# Shaping a minibinder against Kelch-like protein 20

A tryptophan, with its broad indole ring, sat among the helices of our site on vertebrate Kelch-like protein 20. Against that surface we set an 88-residue minibinder, two helices joined by a loop. Every structure and binding outcome here came from computation, and none was measured.

The target sequence: NTGKPNPTGMDVTSRCTLGDPNKLPEGVPQPARMPYISDKHPRQTLEVINLLRKHRELCDVVLVVGAKKIYAHRVILSACSPYFRAMFTGELAESRQTEVVIRDIDERAMELLIDFAYTSQITVEEGNVQTLLPAACLLQLAEIQEACCEFLKRQLDPSNCLGIRAFADTHSCRELLRIADKFTQHNFQEVSCTWCSNAPICWGAMWVHILLNNTCLGISC

The starting binder: GKKARKELKKFLKEVDEVGRKQFKEFLRDFKKFAIENIFKSPSSGATFFSPEGKEKTREYFAENLARKRREFLRAVRRLLRRFRRRLQ

Folding the sequences together gives this model.
Amino acid sequence: NTGKPNPTGMDVTSRCTLGDPNKLPEGVPQPARMPYISDKHPRQTLEVINLLRKHRELCDVVLVVGAKKIYAHRVILSACSPYFRAMFTGELAESRQTEVVIRDIDERAMELLIDFAYTSQITVEEGNVQTLLPAACLLQLAEIQEACCEFLKRQLDPSNCLGIRAFADTHSCRELLRIADKFTQHNFQEVSCTWCSNAPICWGAMWVHILLNNTCLGISC
Amino acid sequence: GKKARKELKKFLKEVDEVGRKQFKEFLRDFKKFAIENIFKSPSSGATFFSPEGKEKTREYFAENLARKRREFLRAVRRLLRRFRRRLQ
Repeated sequence: NTGKPNPTGMDVTSRCTLGDPNKLPEGVPQPARMPYISDKHPRQTLEVINLLRKHRELCDVVLVVGAKKIYAHRVILSACSPYFRAMFTGELAESRQTEVVIRDIDERAMELLIDFAYTSQITVEEGNVQTLLPAACLLQLAEIQEACCEFLKRQLDPSNCLGIRAFADTHSCRELLRIADKFTQHNFQEVSCTWCSNAPICWGAMWVHILLNNTCLGISC
Repeated sequence: GKKARKELKKFLKEVDEVGRKQFKEFLRDFKKFAIENIFKSPSSGATFFSPEGKEKTREYFAENLARKRREFLRAVRRLLRRFRRRLQ
């Protein structure tokens, strides 16, 4: 040390270390270390970031969805949504604008998805799943897509299975579609029909059952 | 004999194919109906789970299944006549 600080900020001793940089010479006591990883830091930090959102502090984007304006942080939206990441990190006009008009997403569904982005929490229910799933698909929020599909799977019933099937088909939800098809086939075919239980879906036979027995579609007498 | 059994299997396969085609058509048509009357009605609150959505679905099935049943039976009668001619 010549009394003048090294402009690089690096200790000359550390740059002159030879051999394995993680191993001290024989006979030198190992320095004490305590690695620390906080399980709560990510949650606590996001909670504060959510407070910043609620108070409109440090927000750099406004999502205009129908009649509603939603203030948010581009970095948070981009971190959880590939859709927003592509929009905000691209070279297109949307990457530079403060207000972004979002079409084709229900405004209440968008509110729920933005809340999820800042809280990690969302409740899927009968009143919101039908608008929430298409919104989650557009924003590429895979966890929410899976939660919506799981909710719909649990709600399968003779009165709604073809509707849920049509909905899954419309939004390319392959696993939900497969499950809805299996439910529909089992619901409309007798349990004693052994070829149905051991074979691919037999649409012709299922159609005959449907044509002959309207009650299988939840149409009560 | 052998000829009758072979022709019966062919007939049953033809009936199954008619049923399969009609079911695909029904599902396609119902999907269009559902898009227009259930999925695209957010302001009305109509969903698969709502009483309005269930009633719309039930009415659609009641109107369309009877017609499809008649069409299917008509197609089967035509196939049955062909089956009988091939046995002669």

That tryptophan was the target's W207, and the binder's Q22, F23, F26, L65 and K68 gathered around it. A script chose the swaps, building each candidate on the current lead, the best design up to that point.

## F48Y and L65H

We began with the binder's loop residue F48, which lay against the target's Q130, I164 and F167 and hydrogen-bonded to Q130 through its backbone. L65, on the second helix, touched the target's W207 and L217. Once F48Y and L65H were in the sequence, predicted affinity was lower, and we kept the starting design.

No reliable binding pose emerged. Both swaps put polar groups on greasy surfaces, a plausible cost, but we could not apportion the blame.

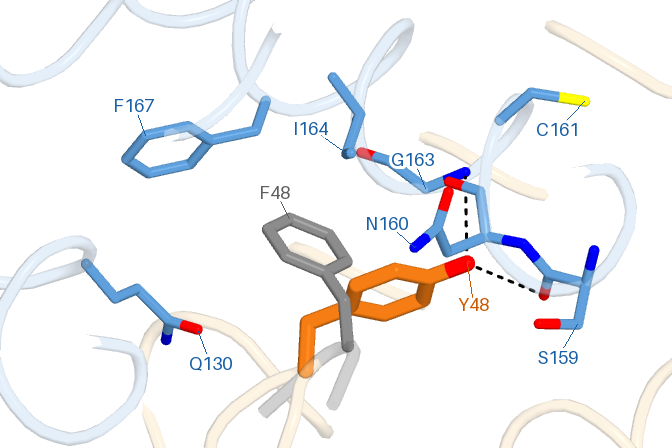
F48Y is shown near the target's Q130, I164 and F167, with the old side chain gray, the new one orange and target residues blue. Here and below, any dashes link polar atoms that lie close in one sampled model; the discussion ignores those that don't recur across predictions.

## F48R

Here the same binder phenylalanine, resting on the target's Q130, I164 and F167, became arginine. Swapping in F48R left a much weaker predicted binder, and we set it aside.

The model could not place it with confidence. Burying a charge beside isoleucine and phenylalanine probably cost too much.

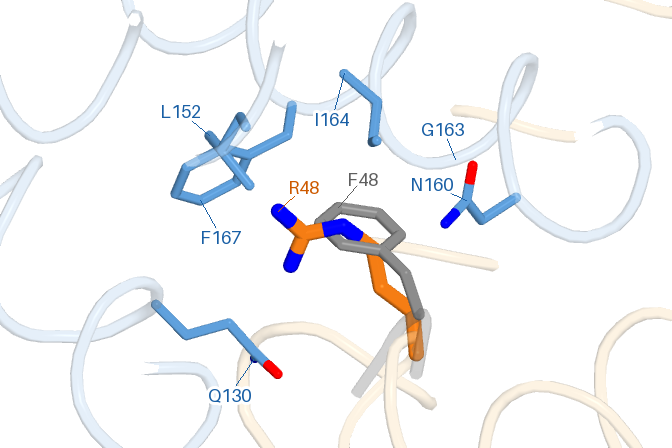
F48R is shown with the target's Q130, L152, I164 and F167.

## F48G

Consider F48G, which removed the binder's side chain from that same patch altogether. Computed binding fell sharply, so the starting design stayed.

Again the pose was uncertain. Glycine could still offer a backbone hydrogen bond, but it presumably left the patch unfilled and the loop floppier.

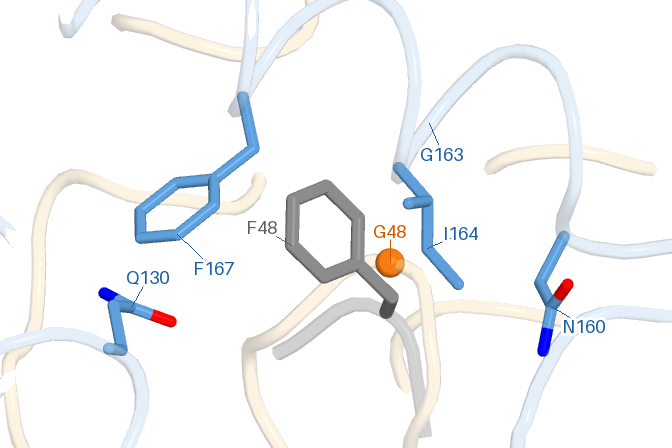
F48G is shown with the target's Q130, G163, I164 and F167.

## L27W

On the binder's first helix, L27 leaned against the target's R165. With L27W in place, affinity was predicted to drop, and we dropped the candidate too.

It had no dependable pose to inspect. The indole may have been too bulky for the space beside the arginine.

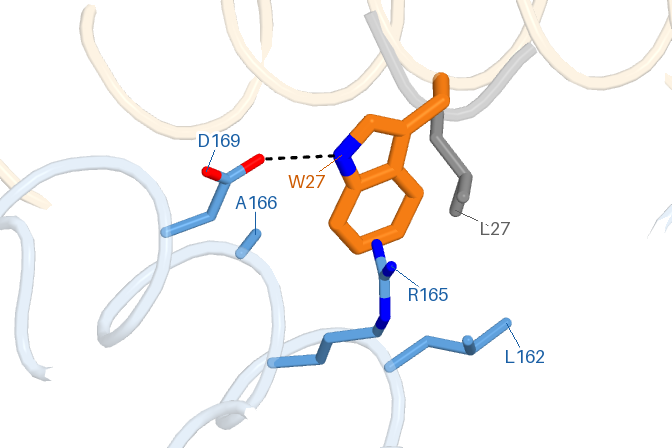
L27W is shown with the target's L162, R165, A166 and D169.

## F23Y and F61I

The binder's F23 touched the target's W203, M206, W207 and I210, while F61 covered L162, L217 and I219. Swapping in F23Y and F61I gave a stronger predicted binder, which became the current lead.

Y23 now rested on the target's F188 and W203, and I61 kept only L162. The binder's F26 also reached L162, while its R69 stopped packing against L211. The aromatic rings may have settled into a better arrangement, although neither swap could claim the credit alone.

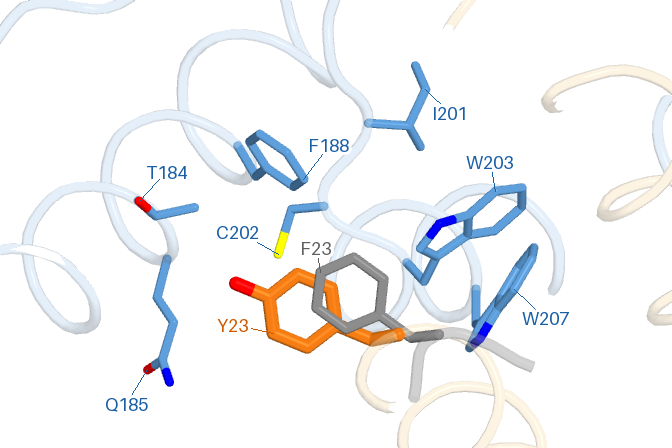
F23Y is shown with the target's Q185, F188, W203 and W207.

## K54L

Now take K54L, at a second-helix lysine that only grazed the target's S159. It tended to leave modelled binding alone, and K54 was retained.

Leucine did settle against S159, but a small polar serine probably offered it little hydrophobic reward.

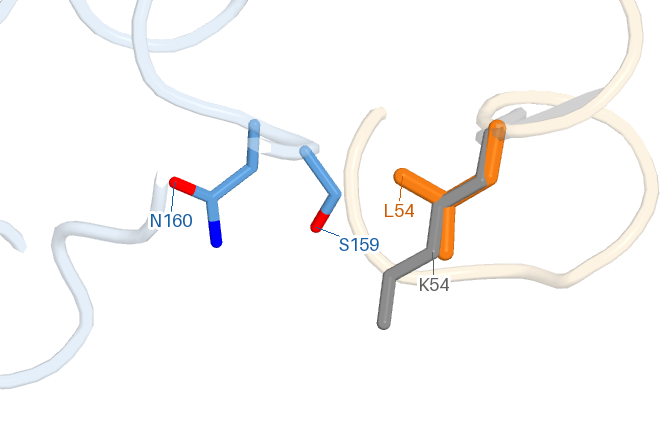
K54L is shown beside the target's S159 and N160.

## L27I and F30L

The binder's L27 lay on the target's R165, and F30 spread across L162, G163 and A166. Once L27I and F30L were introduced, predicted affinity was far lower, and the current lead stood.

No trustworthy pose remained. Either isoleucine's branching within a helix or the loss of the ring could have been responsible.

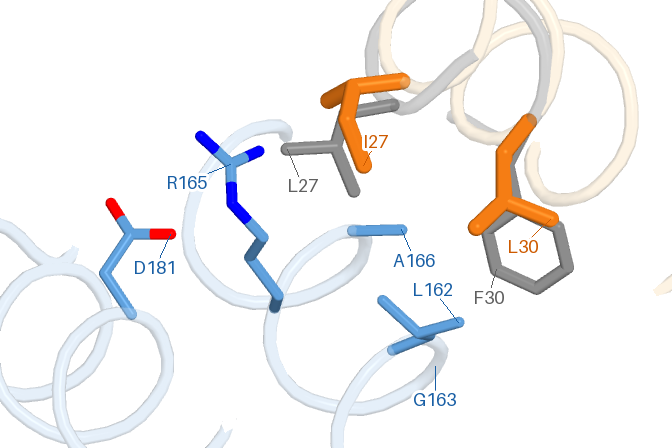
L27I and F30L are shown with the target's L162, G163, R165 and A166.

## F30L

This candidate changed only F30, the binder's ring over the target's L162, G163 and A166. Swapping in F30L left the binder far weaker in the prediction, and we discarded it.

Leucine held only L162. The binder's K31 also slipped off A166, though Y23 picked up I210. Glycine and alanine leave a shallow surface that a flat ring probably covered better. This swap alone could have explained the preceding loss.

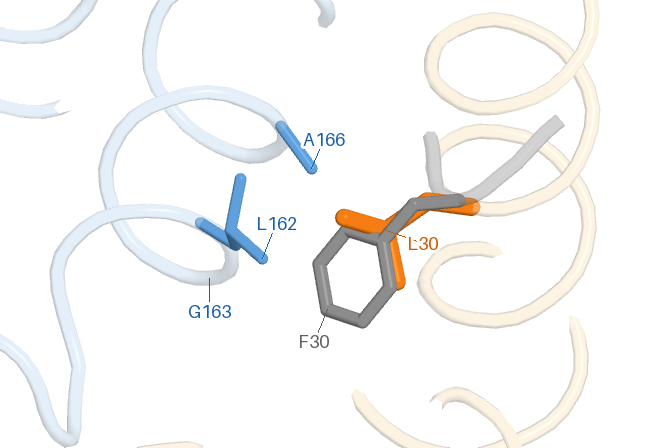
F30L is shown with the target's L162, G163 and A166.

## A46Y and L73V

Consider A46Y and L73V together. The binder's A46 brushed the target's Q130, and L73 had no lasting contact. Predicted binding hardly moved, and neither swap was kept.

Y46 still only brushed Q130, and V73 found no steady partner, suggesting that both lay at the margins.

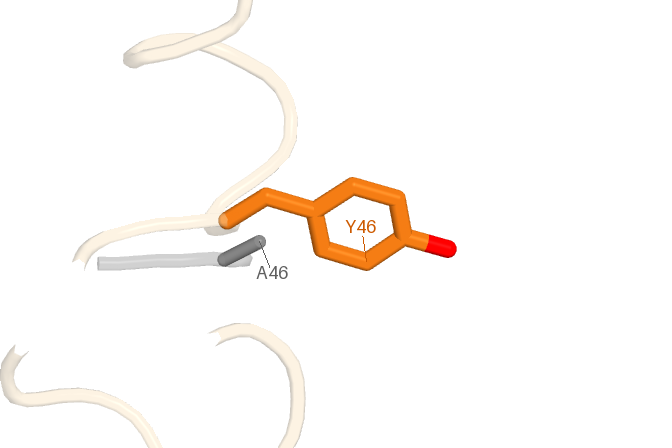
A46Y is shown, with no target residue near enough to draw.

## L27F and F39W

The binder's L27 touched the target's R165, and F39 sat on A166 and F167. With L27F and F39W installed, expected affinity was lower, so the current lead was unchanged.

F27 added the target's L162 and T184, W39 kept the old partners, and the binder shifted. Its Y23 left F188 and hydrogen-bonded to D181 and Q185, while T47 gained a backbone bond to Q130 and I38 lost one. The extra bulk may have pushed the binder from a better seat despite those new contacts.

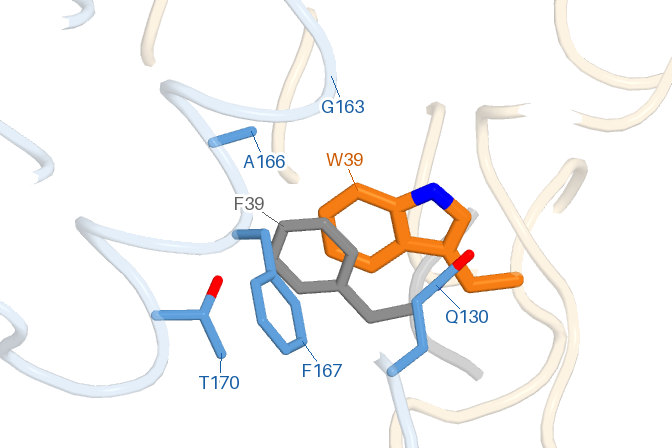
F39W is shown with the target's Q130, A166, F167 and T170.

## V15I

The binder's V15, on the first helix, had no consistent contact with the target. Swapping in V15I left an about equally good predicted binder, and valine stayed.

Isoleucine just skimmed the target's V208, apparently too lightly to matter.

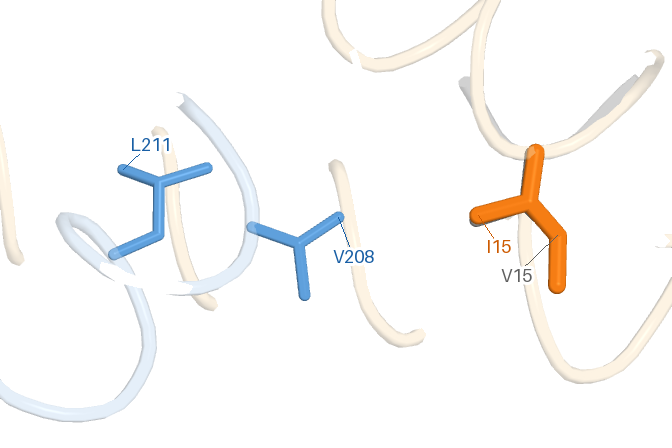
V15I is shown near the target's V208 and L211.

## F72V

Next, take F72V. In the current lead, this binder ring made only glancing contact with the target's W207 and L217. The swap improved computed binding and was carried forward.

Valine nestled against the target's V208, L211 and L212. The binder's V15 reached V208, and R20 met G204 and hydrogen-bonded to the backbone of I201, while Q22 lost its packing on W207. A smaller side chain seemingly let both helices settle against this aliphatic patch.

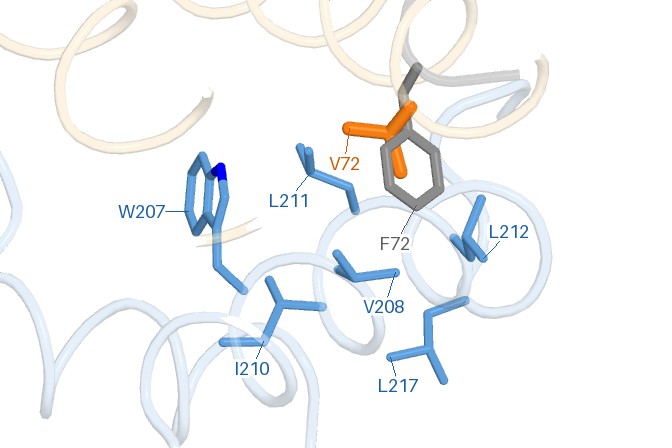
F72V is shown with the target's W207, V208, L211 and L212.

## F48L

The binder's F48 now touched the target's Q130, L152, G163, I164 and F167. Once F48L was in the sequence, predicted affinity was higher, and this became the current lead.

Leucine kept the backbone bond to Q130 and all those neighbours except L152, so the contacts alone did not explain the gain. Together with the tyrosine, arginine and glycine candidates, it suggested a pocket that wanted nonpolar filling without needing a ring.

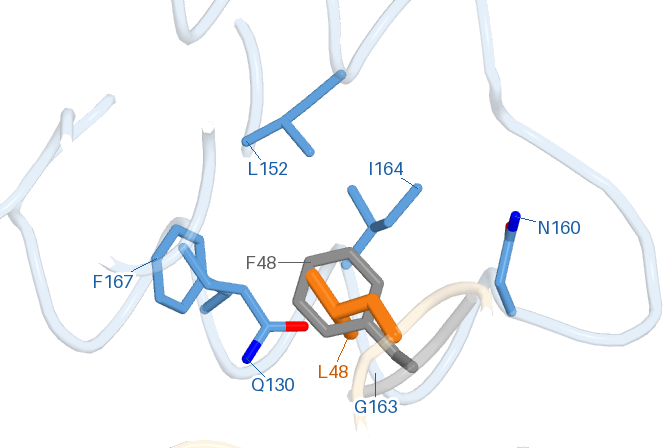
F48L is shown with the target's Q130, L152, G163, I164 and F167.

## I35Y and F49Y

The binder's I35 scarcely reached the target's T170, whereas F49 lay among E126, F151, L152 and Q155. Swapping in I35Y and F49Y produced a far weaker predicted binder, which we did not keep.

Y35 made no stable contact, and Y49 lost F151 and L152. The binder's L48 also stopped packing on Q130 and I164, and K54 left S159. The hydroxyl at 49 may have unseated the loop, but the paired swaps left that unproven.

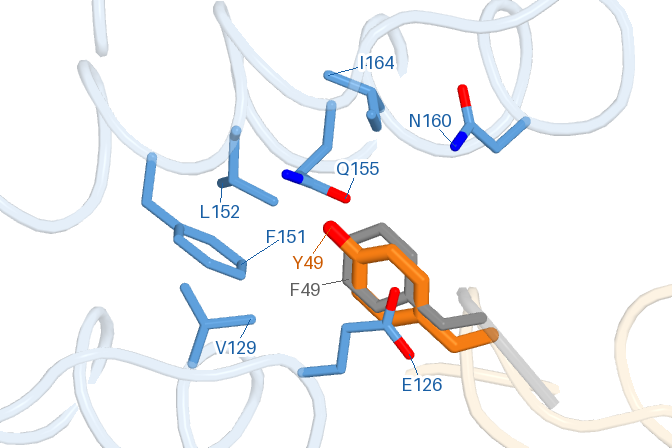
F49Y is shown with the target's E126, F151, L152 and Q155.

## L73Y

Consider L73Y, at a binder leucine that by now rested on the target's L212. Modelled binding stayed about level, and leucine remained.

Tyrosine touched the same residue, so this edge position probably had room for either.

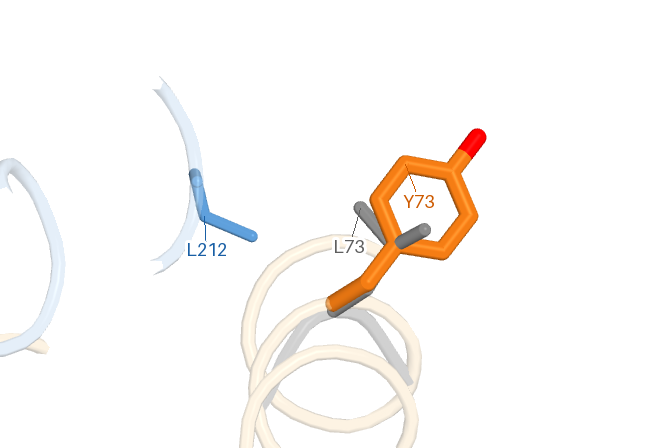
L73Y is shown beside the target's L212.

## Y23K

The binder's Y23 sat among the target's Q185, F188, W203 and W207. Once Y23K was made, predicted affinity was lower, and we kept tyrosine.

Lysine merely grazed Q185, and the pose moved. The binder's V15 lost V208, and D16 lost both C202 and its bond to the G204 backbone. A flexible, charged chain was evidently a poor substitute for a ring among aromatics.

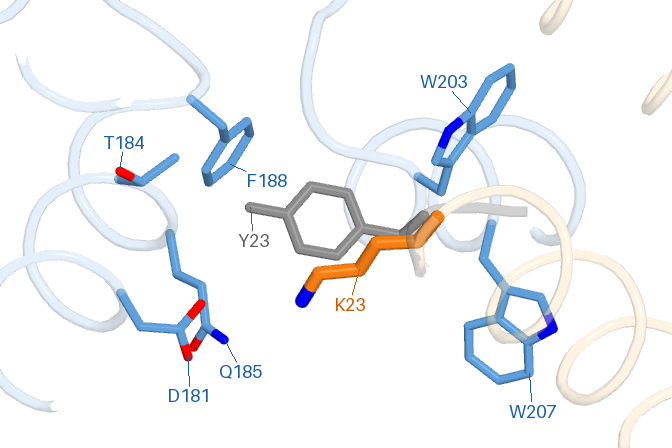
Y23K is shown with the target's Q185, F188, W203 and W207.

## What the target wanted

The best design carried F23Y, F61I, F72V and F48L. It was predicted to bind far better than the start, with a confidently modelled interface.

Its sequence: GKKARKELKKFLKEVDEVGRKQYKEFLRDFKKFAIENIFKSPSSGATLFSPEGKEKTREYIAENLARKRREVLRAVRRLLRRFRRRLQ

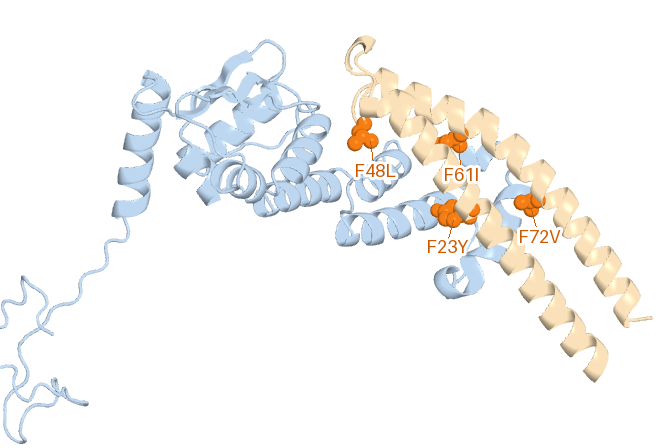
The final complex is shown with the target pale blue, the binder pale orange and side chains differing from the start as orange spheres.

The predictions favored rings at binder position 23, in the target's aromatic cluster around W203 and W207, and at 30, over G163 and A166. They favored compact hydrophobes elsewhere: leucine at 48 against I164 and F167, and valine at 72 against V208, L211 and L212. Leucine at 27, phenylalanine at 39 and 49, isoleucine at 61 and leucine at 65 completed the nonpolar core, though the evidence for most of these came from paired swaps.

Around that core, the model retained backbone bonds from the binder's I38 and L48 to the target's Q130, a salt bridge from K31 to D169, and bonds from D16, R20 and R69 to the target's backbone. Binder positions 15, 46, 54 and 73 tolerated the swaps tried. The predictions argued against charge at 23 or 48, an empty pocket at 48, a smaller side chain at 30, extra bulk at 27 and, more tentatively, polar groups at 49 and 65.